Designing a minibinder against a Nocardioides DICT sensory domain-containing protein

The target is a DICT sensory domain-containing protein from Nocardioides, or possibly one domain of it: MPDATPFESLSRHAAVRRSRKADLLSVSRSIELSFMGEGAATVYVCLQHVDFLTATTVRTYDRMARFGTRVHVYGVGVRSRTDLRDLFTLHDVSPRSPLAYEWNVLILGSRVTTALAAREEAPLPGTRGGDADRRFAFLTTTDPHDVRFAAAALSADAFVA

The starting minibinder: MKVKVFTLLPGVTVTFDSEKGILTINIDGKDYVINLKEKTIESDGNKYPYEKDDVRLVSEPDEKIDNHLIYEFTLYVGDRVVGFVLNVEED

The two are predicted to dock like this:
Amino acid sequence: MPDATPFESLSRHAAVRRSRKADLLSVSRSIELSFMGEGAATVYVCLQHVDFLTATTVRTYDRMARFGTRVHVYGVGVRSRTDLRDLFTLHDVSPRSPLAYEWNVLILGSRVTTALAAREEAPLPGTRGGDADRRFAFLTTTDPHDVRFAAAALSADAFVA
Amino acid sequence: MKVKVFTLLPGVTVTFDSEKGILTINIDGKDYVINLKEKTIESDGNKYPYEKDDVRLVSEPDEKIDNHLIYEFTLYVGDRVVGFVLNVEED
Repeated sequence: MPDATPFESLSRHAAVRRSRKADLLSVSRSIELSFMGEGAATVYVCLQHVDFLTATTVRTYDRMARFGTRVHVYGVGVRSRTDLRDLFTLHDVSPRSPLAYEWNVLILGSRVTTALAAREEAPLPGTRGGDADRRFAFLTTTDPHDVRFAAAALSADAFVA
Repeated sequence: MKVKVFTLLPGVTVTFDSEKGILTINIDGKDYVINLKEKTIESDGNKYPYEKDDVRLVSEPDEKIDNHLIYEFTLYVGDRVVGFVLNVEED
């Protein structure tokens, strides 16, 4: 059973770039929007912490779920969102797990397989910034073998607290 | 003001002329030209309003994060869905 996180697994096969959260959020949304027409699929979302399970994010994945997509959400404290139990499968992550620092979106559709995998980096010394300026190493891929391999550890509950 | 365009679908490119307000979406070699000021879509030599049949565009800002406005667009062409994002950074 693989213990590598999606970012760790995928970074061996795809070029890693750097981005601030504002740009990364836009990348994530572009992937999510393009998937809306696929019908039933499985999506794994790692969003670090329940604080990032915002109204907009919930709305996006709720739309997928309403089309029959099975949505799994991973993050520190996400199971506290008891209002979402009927929409998503929620998986708490230990704050000490490397997965707690990752922002991943893995889409396993019948015709489309896409992944965003990202890991938050420490702020640069002497820098200031809000949420939009948080820094991430990230990658994207559409290789179905790589995405399915990366999703295997999540589907096996390797990181569940 | 800085504007960036985000899309990740294979065979899709999106360019934005912010001065003219024109988006050009190329899907597998075919252009869809969207004029945001006129609210029209042009393809195959025909020009029509956004909400024509199988081609629609949603243009309201969906999110704001600090000084960034995030506009989510969905272009429907038959059964195909093409999502892309404009990220507008305000000064």

Every structure and binding outcome described here is computed, not measured.

1. Predicted affinity following Lys4Ala + Asp66Asn + Phe84Val falls sharply relative to the starting design. In that design, binder Lys4 forms a salt bridge with target Asp23, Asp66 hydrogen-bonds to the backbone of target Ala132, and Phe84 grazes target Ser30 and Leu33. The mutant cannot be placed reliably on the target. Alanine cannot make the salt bridge, but the blame could lie with any of the substitutions.

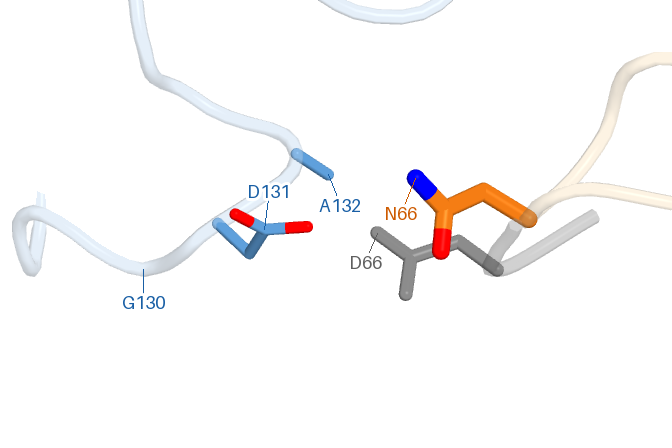
Asp66Asn beside target Gly130, Asp131 and Ala132, with the old side chain in gray, the new one in orange and target residues in blue. Only one of the repeated predictions is pictured each time, with dashes for its possible hydrogen bonds; the text follows the consensus of the predictions, so the two can differ.

2. Asn87Asp strongly disfavors binding in the prediction. Binder Asn87, on a strand, hydrogen-bonds to target Ser26 and the backbone of Ala22; with aspartate there, no dependable complex emerges. The shape is nearly identical, so chemistry is the likely cause: aspartate cannot donate a hydrogen bond, and it brings negative charge close to target Asp23.

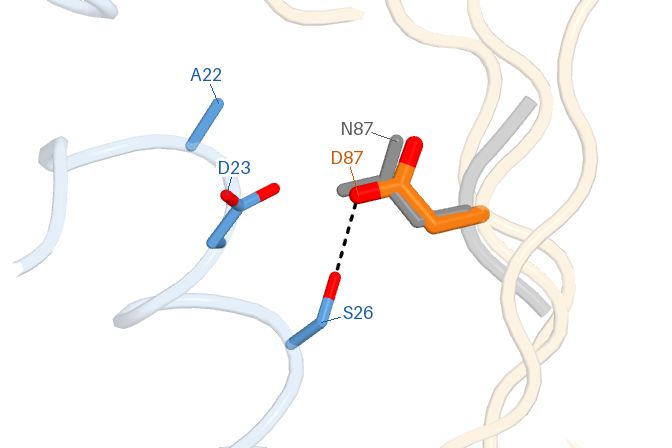
Asn87Asp with target Ala22, Asp23 and Ser26.

3. The Lys4Pro + Asn87Asp mutant is a drop, predicted to bind worse than the current lead, still the starting design. Binder Asp87 sits near the like charge of target Asp23, and Pro4 gives up the salt bridge to that residue. The binder's first strand also changes its grip: Phe6 leaves target Asp23, Ser26 and Val27, while Val5 meets Ser26 and Val27 and Thr7 meets Ser30. This rearrangement may be why the loss is milder than with Asn87Asp alone.

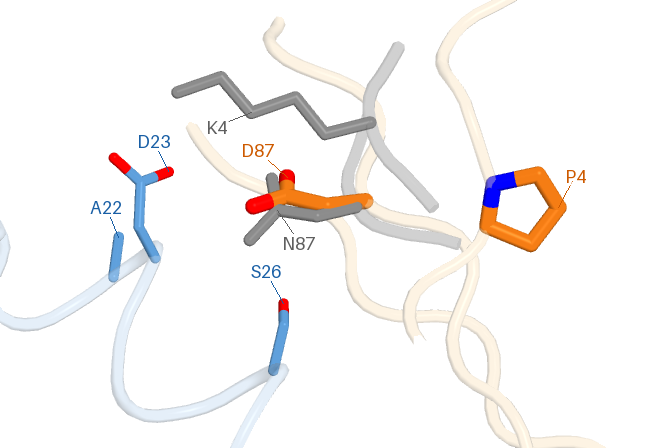
Asn87Asp and Lys4Pro with target Ala22, Asp23 and Ser26.

4. Introduced into the current lead, Asp62Tyr + Val85Tyr + Asn87Glu produces a large loss in predicted binding, with no trustworthy placement. In the lead, binder Asp62 has no lasting target contact, Val85 nestles against target Ser26, Arg29 and Ser30, and Asn87 makes its hydrogen bonds. Tyrosine may be too bulky for valine's niche, and glutamate again puts an acid near target Asp23, though these effects cannot be separated.

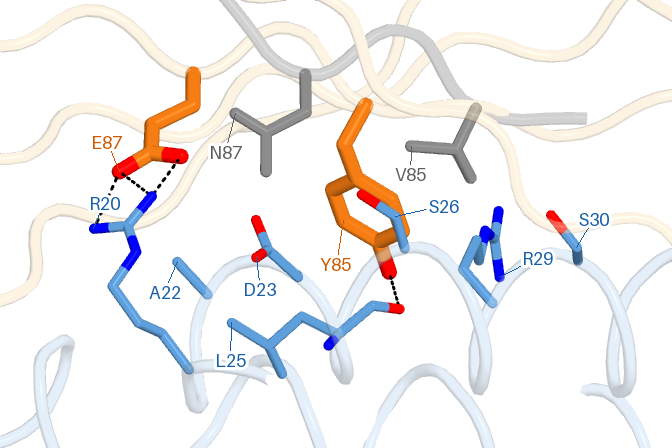
Val85Tyr and Asn87Glu with target Arg20, Ala22, Asp23, Leu25, Ser26, Arg29 and Ser30.

5. Given Phe84His, binding is expected to be greatly diminished. Binder Phe84 only brushes target Ser30 and Leu33, so its contacts do not explain why the mutant finds no convincing binding position. Perhaps this residue supports the binder's own fold, where polar histidine would be a poor stand-in.

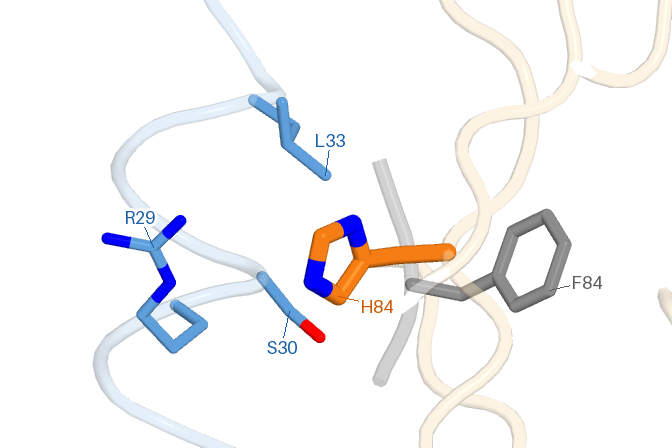
Phe84His with target Arg29, Ser30 and Leu33.

6. Pro10Leu + Asp66Leu + Glu72Ser is expected to weaken the complex. Binder Leu10 loses proline's light touch on target Thr142. Leu66 still rests on target Ala132, but its side chain cannot hydrogen-bond. On a binder strand, Glu72 lies against target Arg29 and Leu33 and forms a salt bridge with the arginine, whereas serine hardly reaches either. The lost polar contacts and packing plausibly outweigh gains elsewhere, such as binder Glu60 meeting target Leu33.

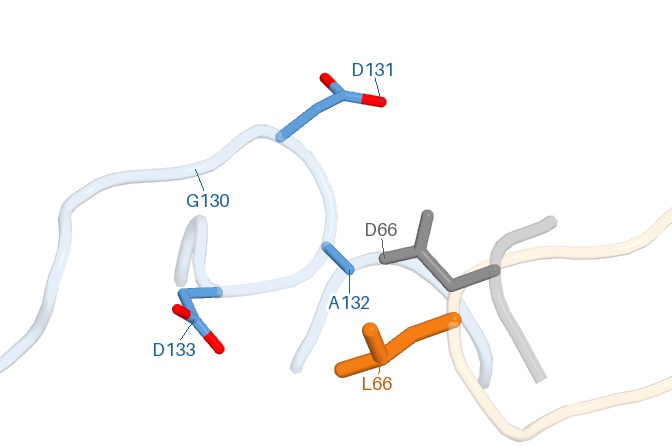
Asp66Leu with target Gly130, Asp131, Ala132 and Asp133.

7. With the current lead as reference, predicted affinity following Phe73Tyr is about the same. Either ring on this binder strand only skims target Leu33, so the added hydroxyl seems to have little to do. Binder Leu8 and Leu9 pick up contacts while Glu63 and Ile65 shed some, and the substitution is not kept.

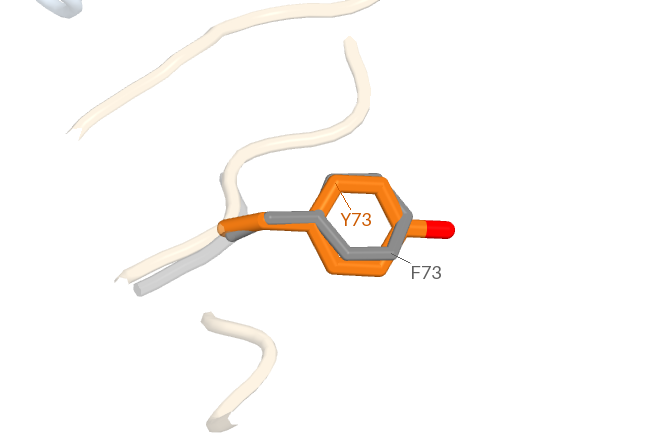
Phe73Tyr, with no target residue near enough to be drawn.

8. Lys4Phe + His68Tyr strongly disfavors modelled binding. Binder Phe4 trades the salt bridge for packing against target Asp23, Val27 and Phe138, while Tyr68 rests on target Ala22 as histidine does. The whole binder shifts, and its Phe6 slides from target Asp23 and Ser26 to Ser30. Lysine may help hold the first strand in place, although Tyr68 could share the blame.

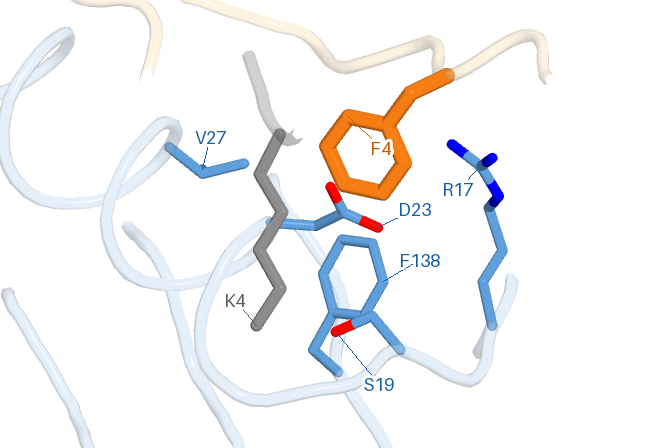
Lys4Phe with target Arg17, Ser19, Asp23, Val27 and Phe138, the old binder overlaid on the new pose.

9. The Glu72Asp mutant is a drop, with far worse predicted binding. Binder Asp72 keeps the salt bridge to target Arg29 and the contact with Leu33, but no longer packs along the arginine. Binder Ile65 also loses target Ala22, and Ile70 loses Leu25. Aspartate is one methylene shorter, and reaching Arg29 may pull the neighboring residues out of place. The right charge alone appears insufficient.

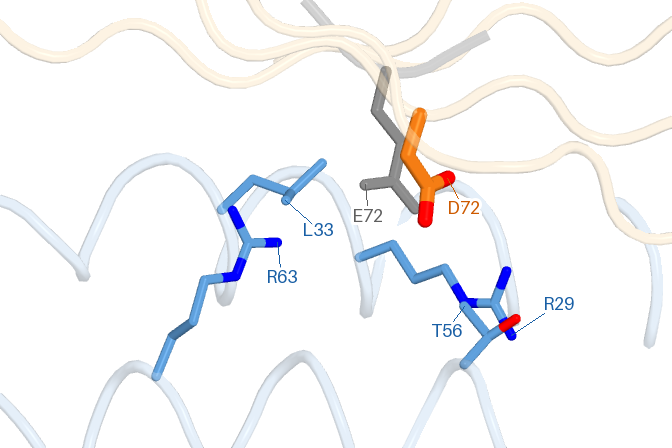
Glu72Asp with target Arg29, Leu33, Thr56 and Arg63.

10. Introduced into the current lead, Lys4Phe + Asn87Ser produces a large predicted loss in binding, leaving the binder's position unresolved. Phenylalanine cannot pair with the charge of target Asp23, and serine is probably too short to span target Ala22 and Ser26 as asparagine does. Neighboring polar anchors are disturbed together, so their shares are unknown.

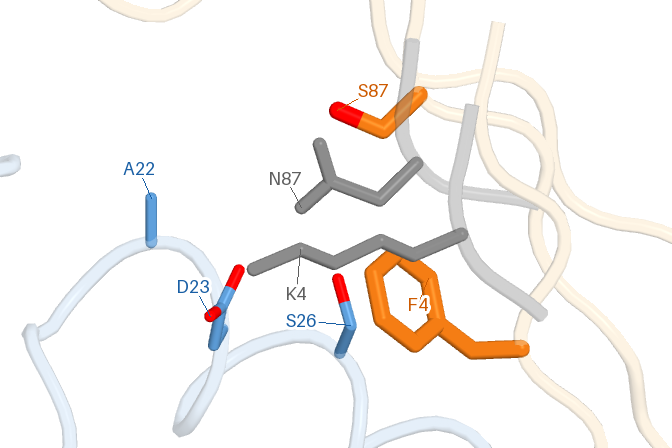
Lys4Phe and Asn87Ser with target Ala22, Asp23 and Ser26, the mutant overlaid on the earlier design's pose.

11. Given Leu8Ala + Val81Ala, binding is expected to improve. In a binder loop, Leu8 lies on target Ile31 and Thr140; alanine keeps Ile31 and exchanges Thr140 for Ser30. On a strand, Val81 only grazes target Leu33 and Ser34, while Ala81 settles against Ser34 and Met36. Smaller side chains may let the binder sit closer to the target helix, though neither substitution is tested alone. Both carry forward in the new lead.

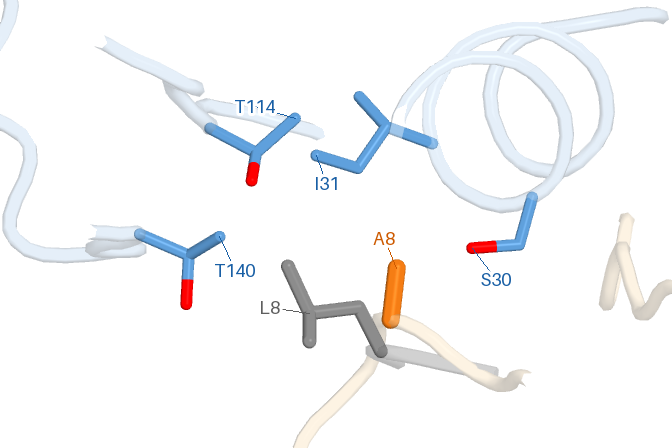
Leu8Ala with target Ser30, Ile31, Thr114 and Thr140.

12. Asp66Gln + Glu72Gln is expected to leave the complex about as strong as before. Binder Gln66 stays against target Ala132 but loses aspartate's hydrogen bonds to the Asp131 and Ala132 backbone. Gln72 gives up the salt bridge yet still packs on target Arg29 and Leu33. Set beside the aspartate and serine mutants, this suggests that length matters more than charge at position 72. Neither substitution is kept.

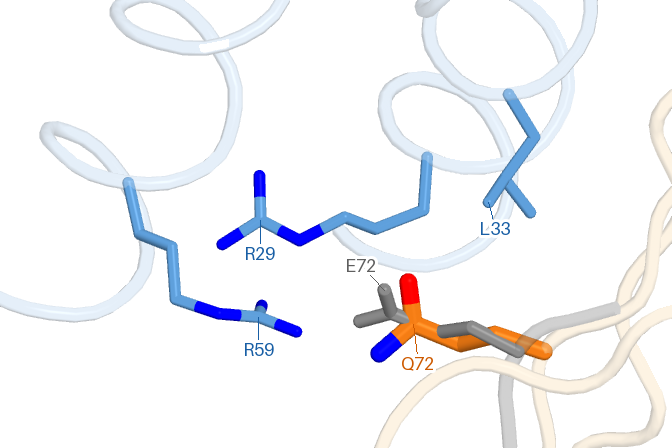
Glu72Gln with target Arg29, Leu33 and Arg59.

13. Predicted affinity following Tyr76Ile + Val85Gln decreases steeply against the current lead, and no reliable arrangement is found. In the lead, binder Tyr76 is marginally in touch with target Met36 and Arg63, while Val85 fits against Ser26, Arg29 and Ser30. Glutamine, like tyrosine earlier, may be too long and polar to replace valine, but Ile76 cannot be ruled out as a cause.

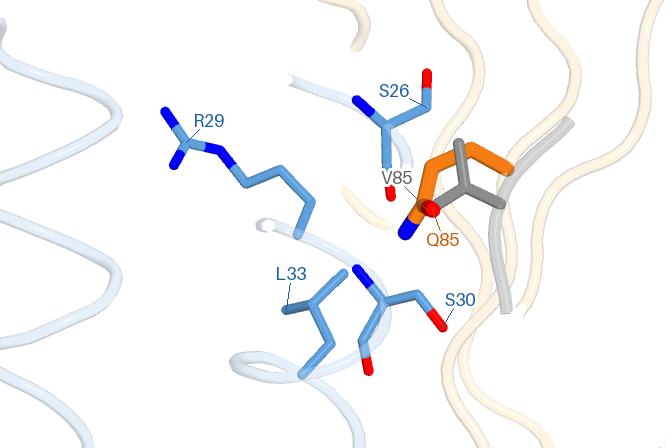
Val85Gln with target Ser26, Arg29, Ser30 and Leu33.

14. Ile65Leu favors binding in the prediction. Before and after, this binder strand residue packs against target Lys21, Ala22, Leu25, Asp131 and Ala132, so the contacts alone do not explain the gain. Leucine is the same size but branches farther from the backbone, which may suit the space better. The mutant becomes the current lead.

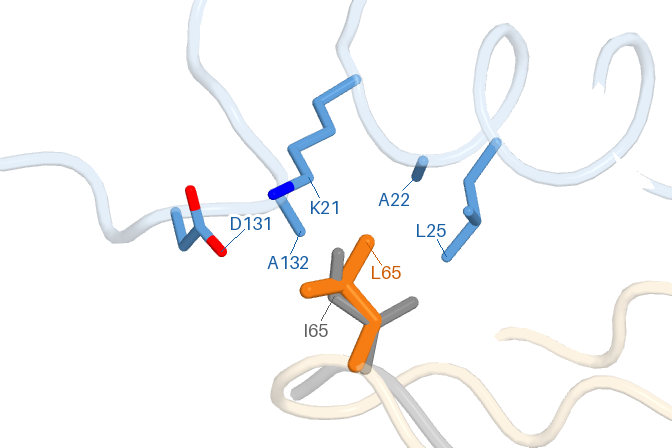
Ile65Leu with target Lys21, Ala22, Leu25, Asp131 and Ala132.

15. The Pro49Ser + Asp79Lys + Glu90Leu mutant is a drop, expected to bind worse. All are binder loop positions, and 49 and 90 have no persistent target contact before or after. Lys79 loses aspartate's faint contact with target Met36 and Arg111, and binder Glu60 comes off target Leu33. Repulsion between lysine and Arg111 is conceivable, but these small changes offer no firm explanation.

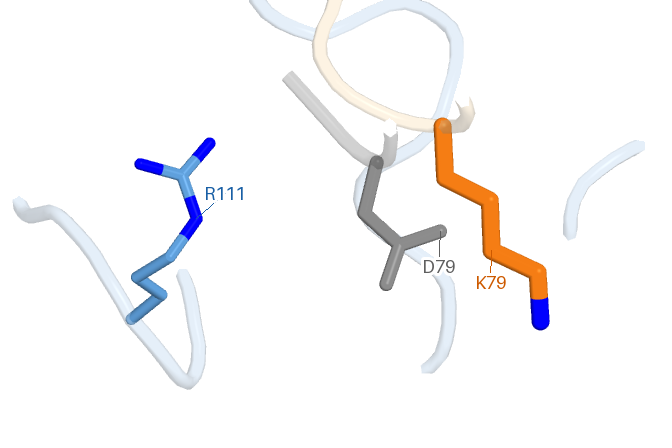
Asp79Lys with target Arg111.

16. Introduced into the current lead, Ile70Tyr + Thr74Ile + Phe84Ile produces a gain in predicted binding. Binder Tyr70 keeps isoleucine's packing on target Leu25 and adds a hydrogen bond to the Ala22 backbone. Where Thr74 only brushes target Leu33 and Arg63, Ile74 packs on hydrophobic Leu33 and Met36. Ile84 stays peripheral and, unlike histidine, nonpolar. Binder Tyr76 and Ala81 cede their packing on Met36, and Glu72 its packing on Arg29. The new contacts at 70 and 74 are plausible contributors, but the credit belongs to the set, which carries forward.

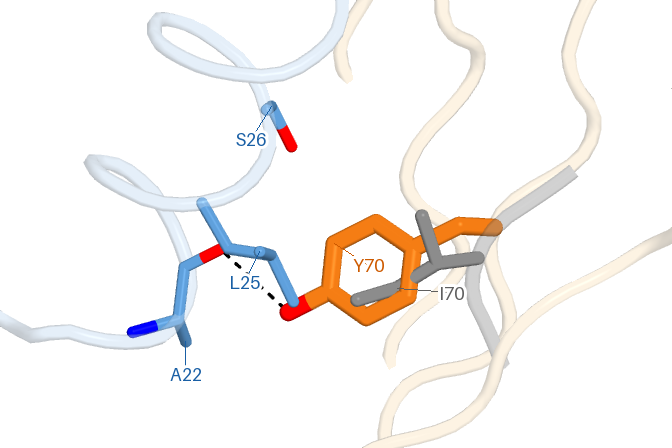
Ile70Tyr with target Ala22, Leu25 and Ser26.

17. Given Ile74Phe + Asp79Phe + Val85Asn, binding is expected to be much diminished. Binder Phe74 still lies on target Leu33 and Met36, and Phe79 loses aspartate's slight contact with Arg111. Asn85 hydrogen-bonds to target Ser26 but abandons Arg29 and Ser30. The salt bridges from binder Glu60 to target Arg63 and from Glu72 to Arg29 also disappear. The new hydrogen bond seems a poor trade for valine's fit, though the bulkier Phe74 may also disturb its neighbors.

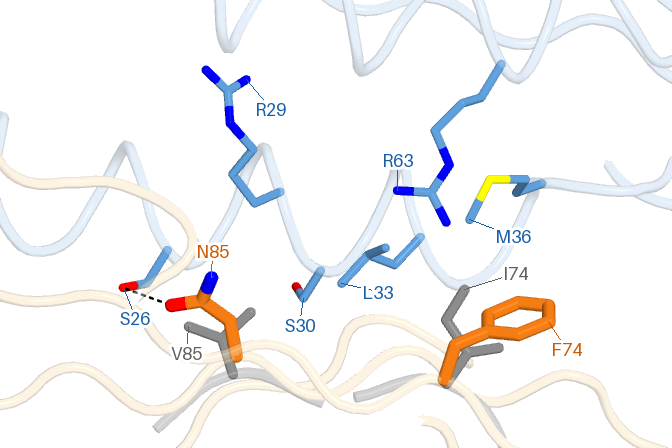
Val85Asn and Ile74Phe with target Ser26, Arg29, Ser30, Leu33, Met36 and Arg63.

The best design is mutant 16, which carries Leu8Ala + Ile65Leu + Ile70Tyr + Thr74Ile + Val81Ala + Phe84Ile. Its interface is modelled with confidence, and it is predicted to bind far better than the starting design.

Its sequence: MKVKVFTALPGVTVTFDSEKGILTINIDGKDYVINLKEKTIESDGNKYPYEKDDVRLVSEPDEKLDNHLYYEFILYVGDRAVGIVLNVEED

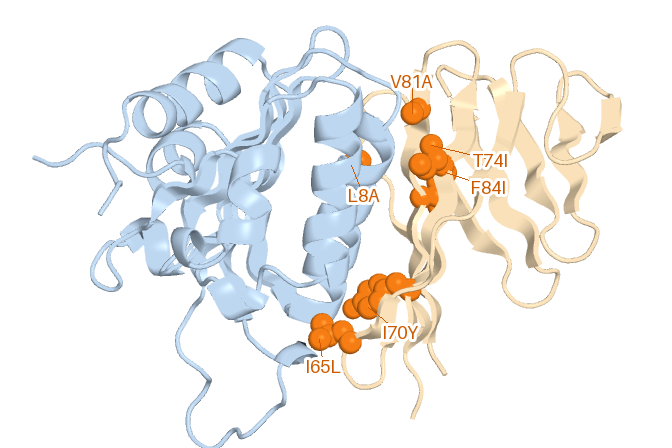
The whole final complex, with the target in pale blue, the binder in pale orange and side chains that differ from the start as orange spheres.

For this target, the predictions favor binder strands laid closely along the helical surface from Lys21 to Met36. Near the start of that stretch, they favor a neutral amide, Asn87, bonding to target Ala22 and Ser26, with Lys4 facing Asp23 and Phe6 covering Asp23, Ser26 and Val27. Binder Leu65 and Tyr70 supply packing on target Leu25, and the tyrosine also bonds to the Ala22 backbone.

In the middle, they favor compact, nonpolar Val85 and a side chain at 72 long enough to reach target Arg29 and Leu33, either glutamate or apparently glutamine. Binder Glu63 and Glu60 pair with target Arg29 and Arg63, and the Gly83 backbone bonds to Ser34, though these positions are never varied. Toward the far end, the favored combinations have hydrophobic Ile74 on target Leu33 and Met36, small alanines at 8 and 81, and a nonpolar residue at 84.

The clearest things to avoid, each predicted to be costly on its own, are aspartate at 87 beside target Asp23, shortening Glu72 to aspartate, and histidine at 84. Replacing Lys4, or putting a larger or polar residue at 85, also accompanies weaker predicted binding every time, though always alongside other substitutions.